The target is a gluconate 2-dehydrogenase subunit 3 family protein from Cognatishimia.

Target sequence: MNRRDALLSFASGIAAATAFPVAAQVSIDRPLLDLVSDTILPEDALTPSASAIGAVDDVLEMVQSHQMLQQLMAFGLQWINQAAGVPFAHLPTEGREQLLKLAQDSDFNQVPGRFFHVLRVLLLEAYYAKPEALAGLPLNSAPQPEGYLPPWS

Starting minibinder: HDDEEELLEKFEKLFEEARSAGTDEEPGEAIAELISAFDELMEALLEKRGPEALRELAKFAKPLADFLISRFDSR

In silico complex, binder last:
């Protein structure tokens, strides 16, 4: 058993175990959620990142009335910010991707895996609902009239 | 091209099973299998088709998100 496996098992188990009757009010670290979401759905040549398109705002709205999902977001962000021994924002891009891959490969019944997969599904639903996501796709000339941008955008 | 279609069939089958098993005690294993299948499908689509995969993934992500929200909202 190597130290990394022990730390991940211990951290995941402790986080889940210490989530007894959690306070009714849970705080979601919004800047961290933006950064995690932008690592999952980054800006490309034709489409904005998840936070820039407004998908993170929508995810927060989706979970705002669902206490268990709010707790999942808060605890998952706590794990992501602690698992590498430095804050997520201080990791280089490759480090962020590796840490998210670790969460992706984690057991869905543990906080890191559940957080990653639930967040990604919500982000995809929110992202695709945006007109800008459609405008970035080839052959995506919508039949809608051109009027969604002011002259100065 | 065969891998993508096999993964889609697997995902759809597991999704139907997870929705049907929602009357049981703890469908967590079914949801875990469903999420794993979605993850495999997503990776295959993104690798093979790039940004166009987002359109296909949205077709599956919407009902899956609704299902997950309802499942985690039950208290």
């Amino acid at each position: 058993m190597n130290r990394r496996d022990a730390l991940l098992s211990f951290a995941s188990g402790i986080a889940a175990a210490t989530a007894f009757p959690v306070a009714a009010q849970v705080s979601i670290d919004r800047p961290l959620l933006d950064l995690v979401s932008d690592t999952i759905l980054p800006e490309d040549a034709l489409t904005p990142s998840a936070s820039a398109i407004g998908a993170v705002d929508d995810v927060l709205e989706m979970v705002q009335s669902h206490q268990m999902l709010q707790q999942l977001m808060a605890f998952g962000l706590q794990w992501i910010n602690q698992a590498a021994g430095v804050p997520f924002a201080h990791l280089p891009t490759e480090g962020r991707e590796q840490l998210l891959k670790l969460a992706q490969d984690s057991d869905f019944n543990q906080v890191p895996g559940r957080f990653f997969h639930v967040l990604r599904v919500l982000l995809l639903e929110a992202y695709y609902a945006k007109p800008e996501a459609l405008a970035g796709l080839p052959l995506n000339s919508a039949p809608q009239p051109e009027g969604y941008l002011p002259p100065w955008s | 091209h065969d891998d993508e279609e096999e993964l889609l069939e697997k995902f759809e089958k597991l999704f139907e099973e997870a929705r049907s098993a929602g009357t049981d005690e703890e469908p967590g294993e079914a949801i875990a299998e469903l999420i794993s299948a979605f993850d495999e499908l997503m990776e295959a689509l993104l690798e093979k088709r790039g940004p166009e995969a987002l359109r296909e993934l949205a077709k599956f992500a919407k009902p899956l998100a609704d299902f997950l929200i309802s499942r985690f909202d039950s208290r």

All structures and binding outcomes here come from computed predictions of the interface, with no experiment behind them.

The first trial is F72N, built from the starting design, which serves as the template until a variant improves on it. It is predicted to be the weaker binder. F72, on the binder's helix 3, lies against target L69, F108, R114 and V118, and with asparagine there the binder has no reliable placement. A small polar amide is probably a poor substitute for a ring on this largely greasy patch.

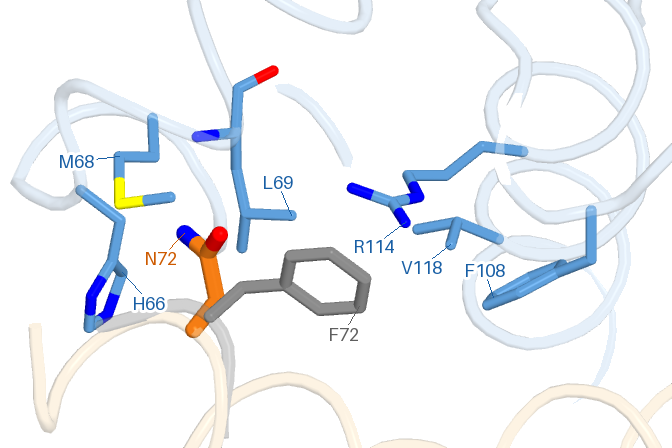
F72N, laid onto the earlier pose near target L69, F108, R114 and V118, with the old side chain gray, the new one orange and target residues blue. Throughout, dashed lines are the polar contacts of just the one model drawn; the discussion ignores those that don't recur across predictions.

With G28N, the binder's hold on the target is expected to tighten greatly. G28, in helix 2, only grazes target N109, while asparagine also brushes F108 and R114. Such light contacts hardly explain so large a gain, though a side chain here may help settle the helix beside F108. This variant becomes the template.

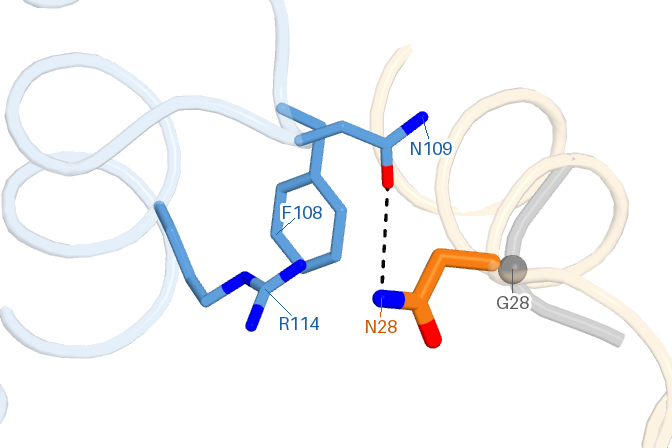
G28N with target F108, N109 and R114.

In the E52N+R55Q variant, the modelled bond with the target is much weaker than in the template. On helix 3, E52 skims target N140 and R55 rests on L137. Afterwards N52 lies against P138, but Q55 only grazes L137 and L139. The binder shifts, and its D39 and F72 lose their packing on target H117 and F108 respectively, so the disturbance reaches well beyond the swaps.

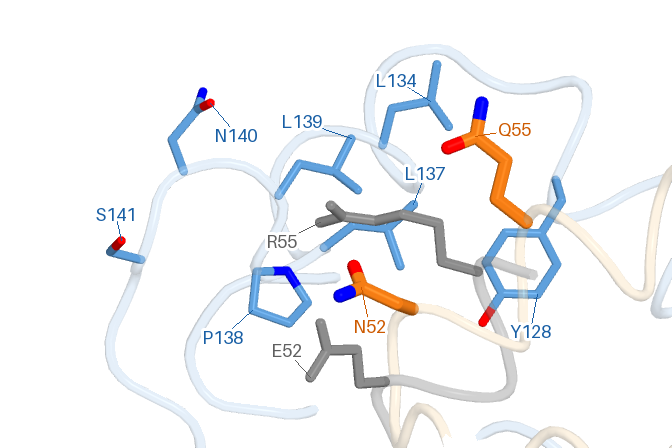
E52N+R55Q with target L137, P138, L139, N140 and their neighbors.

The D39N variant comes out as a far weaker binder in the prediction. D39, on helix 2, hydrogen-bonds to target Q104, packs against H117 and forms a salt bridge with R120. Asparagine keeps only a hydrogen bond to R120, and the pose moves. The two side chains are nearly the same shape, so the negative charge is very likely what matters.

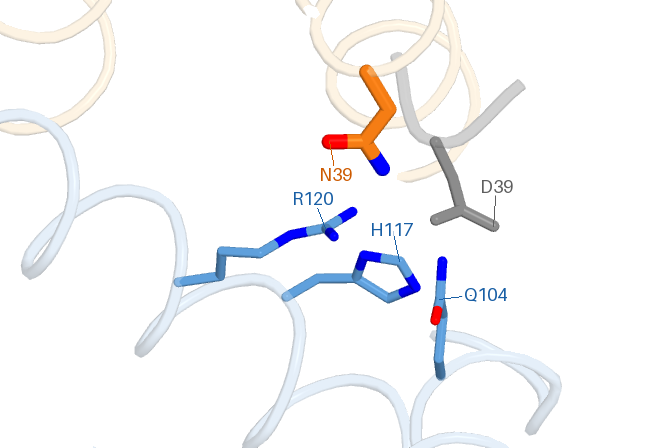
D39N with target Q104, H117 and R120.

With L64H+I69A+F72L, the predicted hold loosens sharply. In the template, these helix 3 residues cover a hydrophobic stretch of the target: L64 meets V121, I69 meets H66, L69 and L122, and F72 meets L69, F108 and R114. The variant finds no dependable pose. One swap adds polarity and the others remove bulk, but their effects cannot be separated.

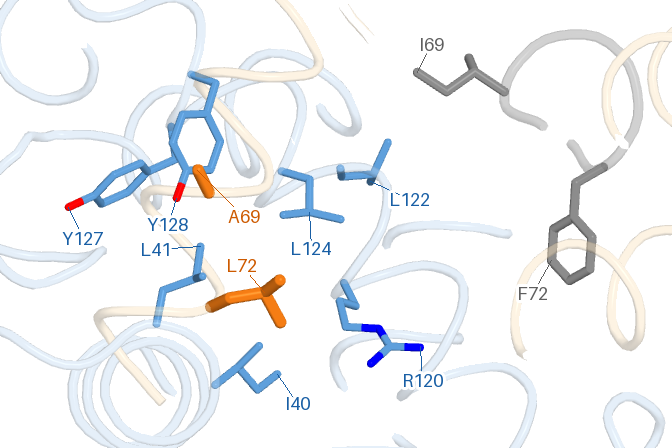
I69A and F72L, laid onto the earlier pose, with target residues including L41, R120, L122, L124 and Y128.

With E52N alone, the computed bond is about as strong as in the template, which stays in place. The glutamate's faint touch on target N140 gives way to no consistent contact, and the pose shifts at no evident cost. This points to R55Q, alone or in combination with E52N, as the trouble in the earlier pair.

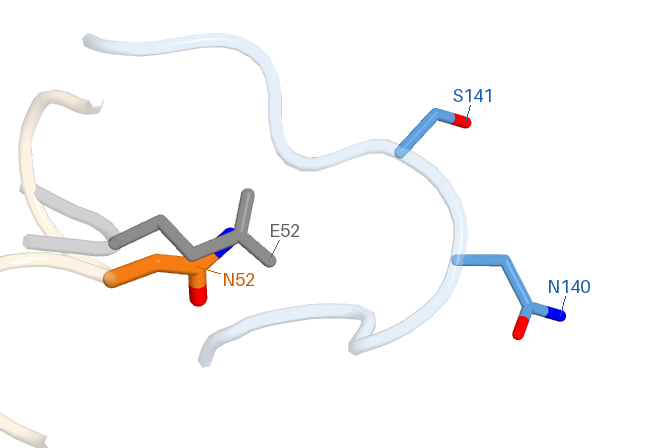
E52N with target N140 and S141.

The A65D variant is predicted to bind far more weakly. A65 sits on helix 3 directly against target E125, and with aspartate the complex is no longer modelled with confidence. The likely reason is that a carboxylate is forced up against another carboxylate, with little room to turn away.

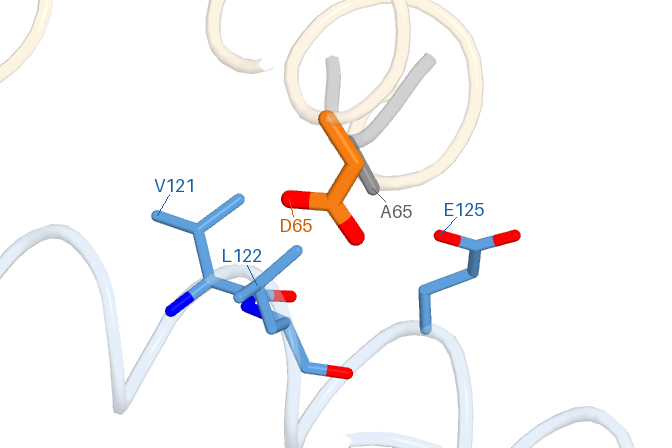
A65D with target V121, L122 and E125.

Given A32I+D39K, the binder's grip is expected to slacken greatly. Both swaps are on helix 2, where A32 lies against target F108 and D39 engages Q104, H117 and R120. No convincing pose remains. Lysine would face R120 with a like charge, which fits the result for D39N. Isoleucine may also crowd F108, but this trial cannot show that.

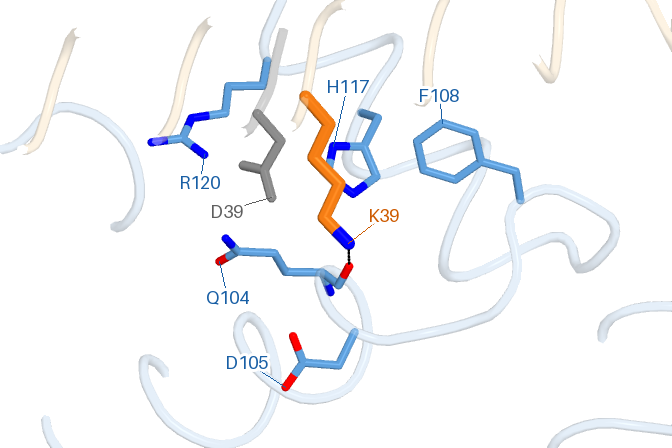
D39K with target Q104, D105, F108, H117 and R120.

In the I35V+D39N variant, the predicted association is much weaker than the template's. I35, a turn from D39 on helix 2, packs against target F108 and H117. D39N already removes the salt bridge to R120 and is costly by itself, and now the binder's placement becomes uncertain too. The shorter valine may loosen the neighboring packing further.

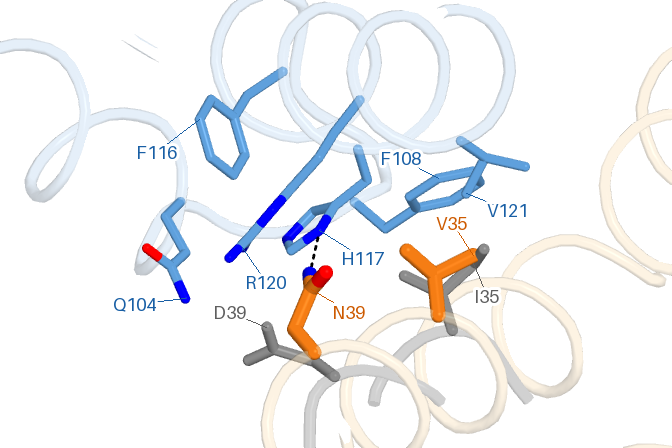
I35V+D39N with target residues including Q104, F108, H117 and R120.

The A61Q+L64K variant is computed to be much the weaker binder. On helix 3, A61 fits against target L124 and E125, and L64 covers V121. The variant has no trustworthy pose. Glutamine may be too long for the alanine's space, and lysine brings a charge to a nonpolar contact; either could be responsible.

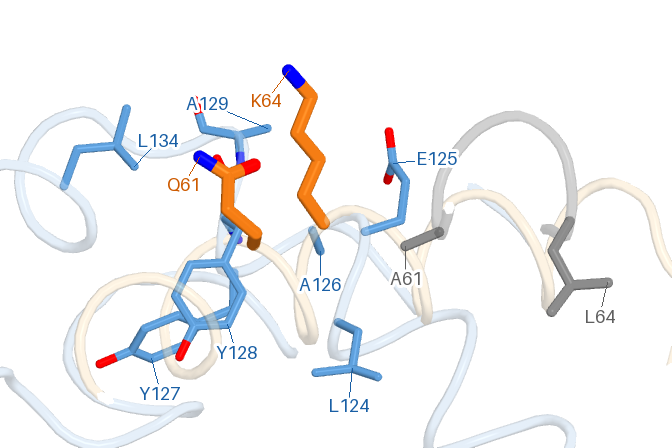
A61Q+L64K, laid onto the earlier pose, with target residues including L124, E125 and Y128.

With M42I+L68I, the modelled hold loosens. On helix 2, M42 packs against target R120, and I42 adds L124. On helix 3, L68 packs against V121, and I68 adds V118. The binder shifts, its E43 gaining a hydrogen bond to target Q104 while its F72 comes off F108. The added contacts do not bring a better result, perhaps because isoleucine, branched close to the backbone, seats the helices less comfortably.

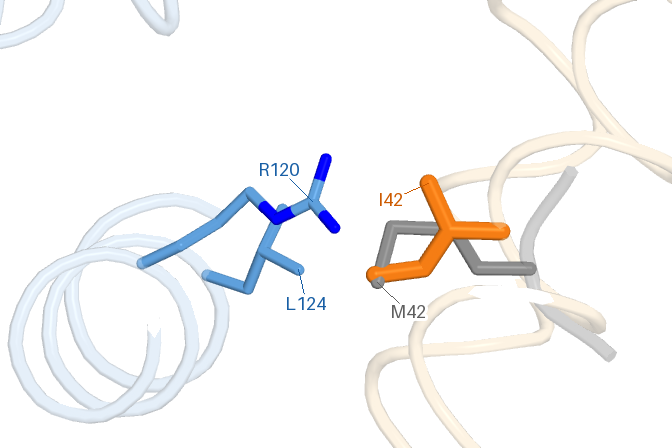
M42I with target R120 and L124.

In the R55L+F72I+D73F variant, the predicted bond is stronger than in the template. All three swaps are on helix 3. Position 55 moves from target L137 to Y128, and I72 keeps F108 and R114 while giving up L69. Where D73 meets only H66, F73 spreads across target M68, L69, L72, R114 and V118.

The pose adjusts, so that binder E43 hydrogen-bonds to target Q104 and binder L54 reaches L124. Meanwhile binder A65, L68 and I69 ease off target E125, V121 and L122 respectively. Covering the hydrophobic patch with a ring is an appealing explanation, but the gain belongs to the swaps as a set, and all three enter the template.

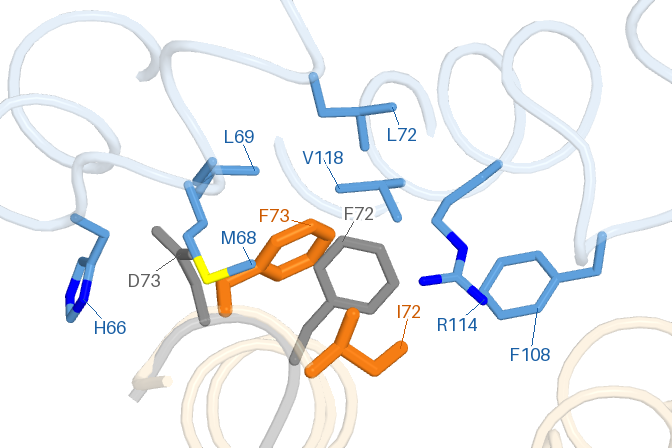
F72I and D73F with target H66, M68, L69, L72, F108, R114 and V118.

The A61M+K62N variant, built on this new template, is predicted to bind much more weakly. A61 lies against target L124 and E125, and K62 also packs on E125. After the swaps, no pose is modelled with confidence. This is another setback involving a larger residue at 61, although removing a positive charge beside E125 could matter as well.

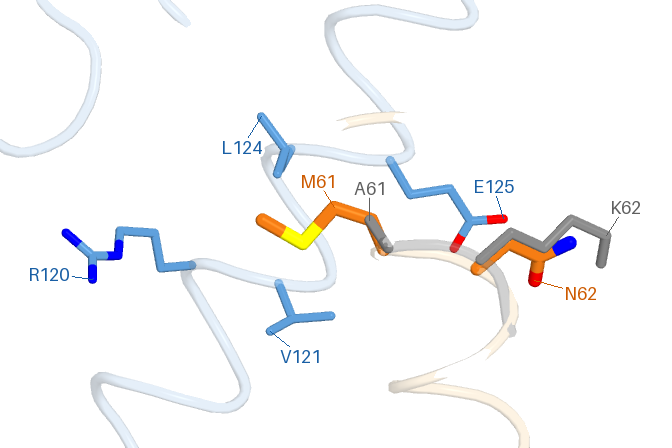
A61M+K62N, laid onto the earlier pose, with target R120, V121, L124 and E125.

With K48A+A65S, the hold is expected to tighten. Position 48, on helix 2, makes no lasting contact with the target as either residue. A65 only brushes target V121, L122 and E125, whereas S65 hydrogen-bonds to E125. A small neutral hydroxyl plausibly suits the carboxylate that aspartate would repel, though an indirect contribution from K48A cannot be excluded. As the binder resettles, its E43 loses a salt bridge with target R120, its L54 leaves L124 and its L55 leaves Y128. Both swaps are carried into the template.

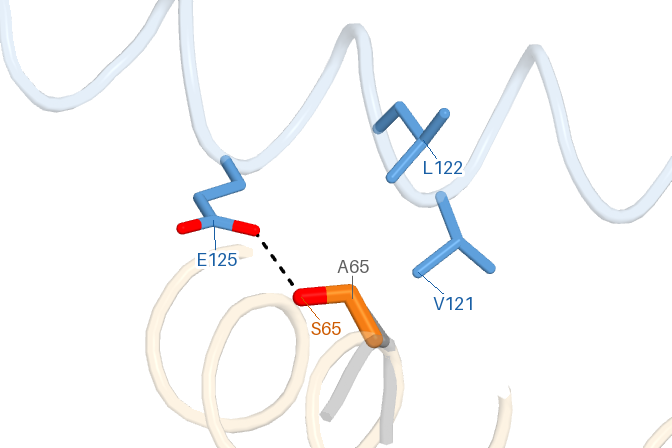
A65S with target V121, L122 and E125.

In the I31T+F38R+L54K variant, the computed bond is far weaker than the template's. Binder I31 and F38, on helix 2, pack against target F108 and L124 respectively, and L54, on helix 3, packs against Y128. Each swap puts a polar or charged group at a hydrophobic contact, which probably explains why no reliable pose survives. The blame cannot be assigned to any one of them.

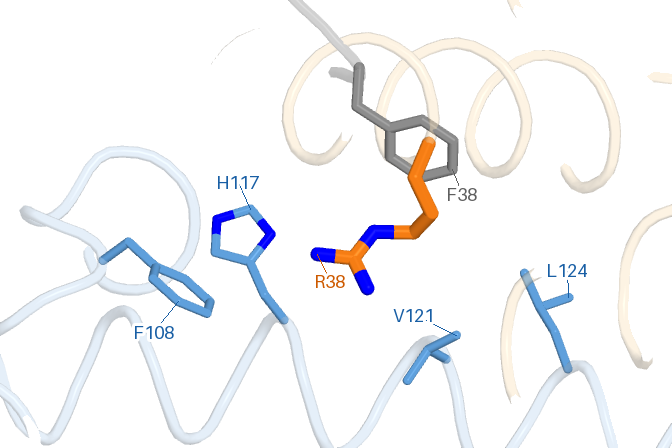
F38R with target F108, H117, V121 and L124.

The A58K variant is a far weaker binder by prediction. A58, on helix 3, lies against target Y128, and lysine still touches that ring, but the binder moves. Its K62 gains a salt bridge with target E125, while its D66 comes close to that same negative charge and its I72 loses R114. The long side chain seems to displace a helix that alanine allows to sit close.

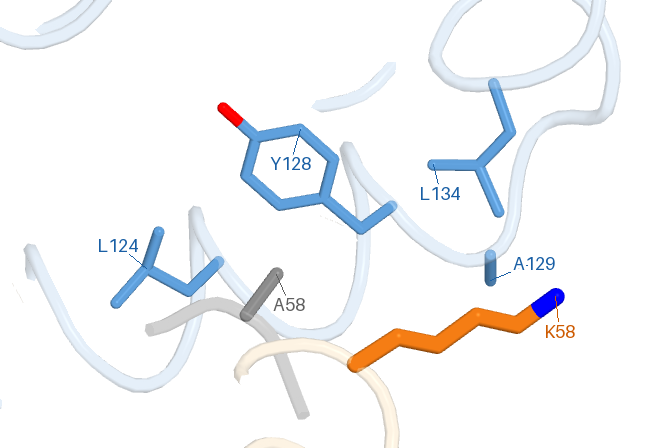
A58K with target L124, Y128, A129 and L134.

With I69H, the predicted grip loosens greatly. Binder I69, on helix 3, nestles against target H66 and L69, and histidine leaves the binder without a dependable position. A flat, polar ring presumably cannot reproduce the aliphatic fit.

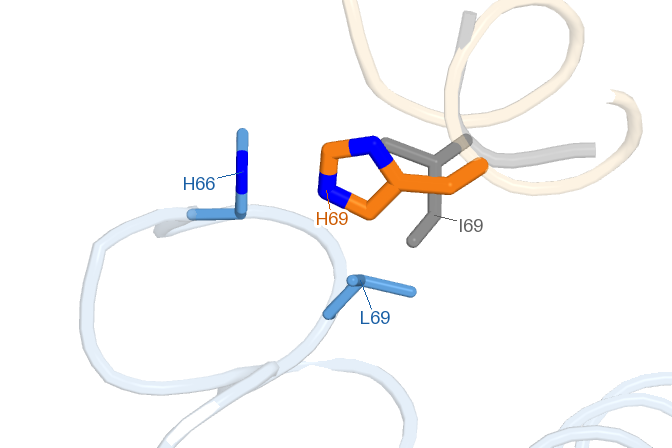
I69H with target H66 and L69.

In the D39H+A61Q+S65G variant, the modelled bond is much weaker than in the template, and the binder docks differently. H39 packs on target F108 and H117, without the aspartate's links to Q104 and R120. Q61 leaves L124 and E125 for target A6, L7 and F10, while G65 loses the hydrogen bond to E125 and skims S9, F10 and G13. Giving up polar anchors on both helices may be what lets the binder wander.

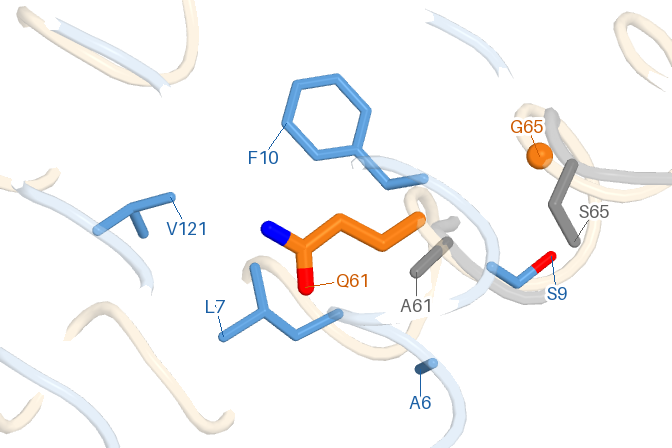
A61Q and S65G, with the old binder laid onto the new pose, near target A6, L7, S9, F10 and V121.

The R49G+F73D variant is predicted to bind about as well as the template, which is retained. R49, on helix 2, has no steady partner, and G49 just touches target M68. D73 makes no consistent contact, where F73 covers target M68, L69, L72 and V118. The contacts do not explain the unchanged outcome. Because the pose is different, the trial says little about the ring's value in the template's arrangement, but it cautions against calling F73 indispensable.

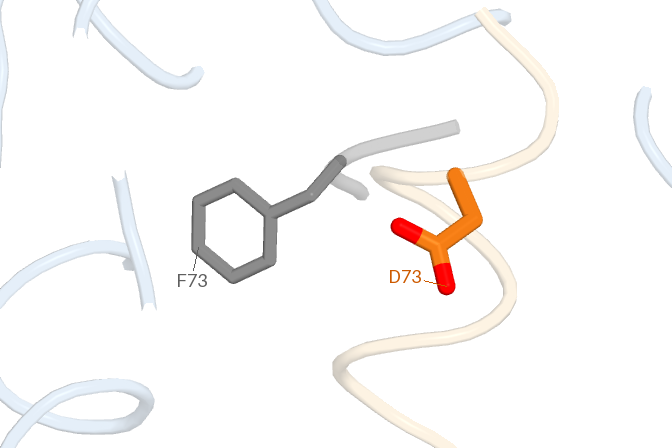
F73D, with the old binder laid onto the new pose and no target residue near enough to be drawn.

The best design overall carries G28N+K48A+R55L+A65S+F72I+D73F. It is predicted to bind far better than the starting design, with a confidently modelled interface.

Final sequence: HDDEEELLEKFEKLFEEARSAGTDEEPNEAIAELISAFDELMEALLEARGPEALLELAKFAKPLSDFLISRIFSR

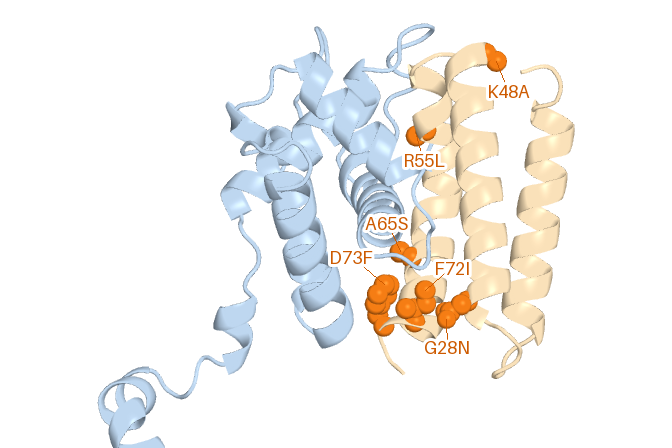
The final complex, with the target pale blue, the binder pale orange and side chains that differ from the start as orange spheres.

For this target, the predictions favor two helices presenting a mostly hydrophobic face with a few well-placed polar groups. On helix 2, the clearest requirement is a negative charge at 39, facing target R120 and Q104, with binder E43 also reaching Q104. Around it, binder I31, A32 and I35 cover target F108, F38 meets L124, and M42 lies along R120. Asparagine is strongly preferred to glycine at 28, although it makes only light contact.

On helix 3, the predictions favor small residues where the target comes close: alanine at 58 against Y128, probably alanine at 61 against L124 and E125, and serine at 65 to hydrogen-bond with E125. Nonpolar side chains suit the rest, with binder L54 and L55 at target Y128, L134 and L137, binder L64 at V121, and binder I69, I72 and F73 across the patch formed by target M68, L69, L72, F108 and V118. The evidence for many of these comes only from combined swaps, and position 52 appears forgiving. The changes to avoid are neutralizing or reversing the charge at 39, placing an acid at 65, putting long side chains at 58 or probably 61, and introducing polar residues at hydrophobic contacts, especially 69 and 72.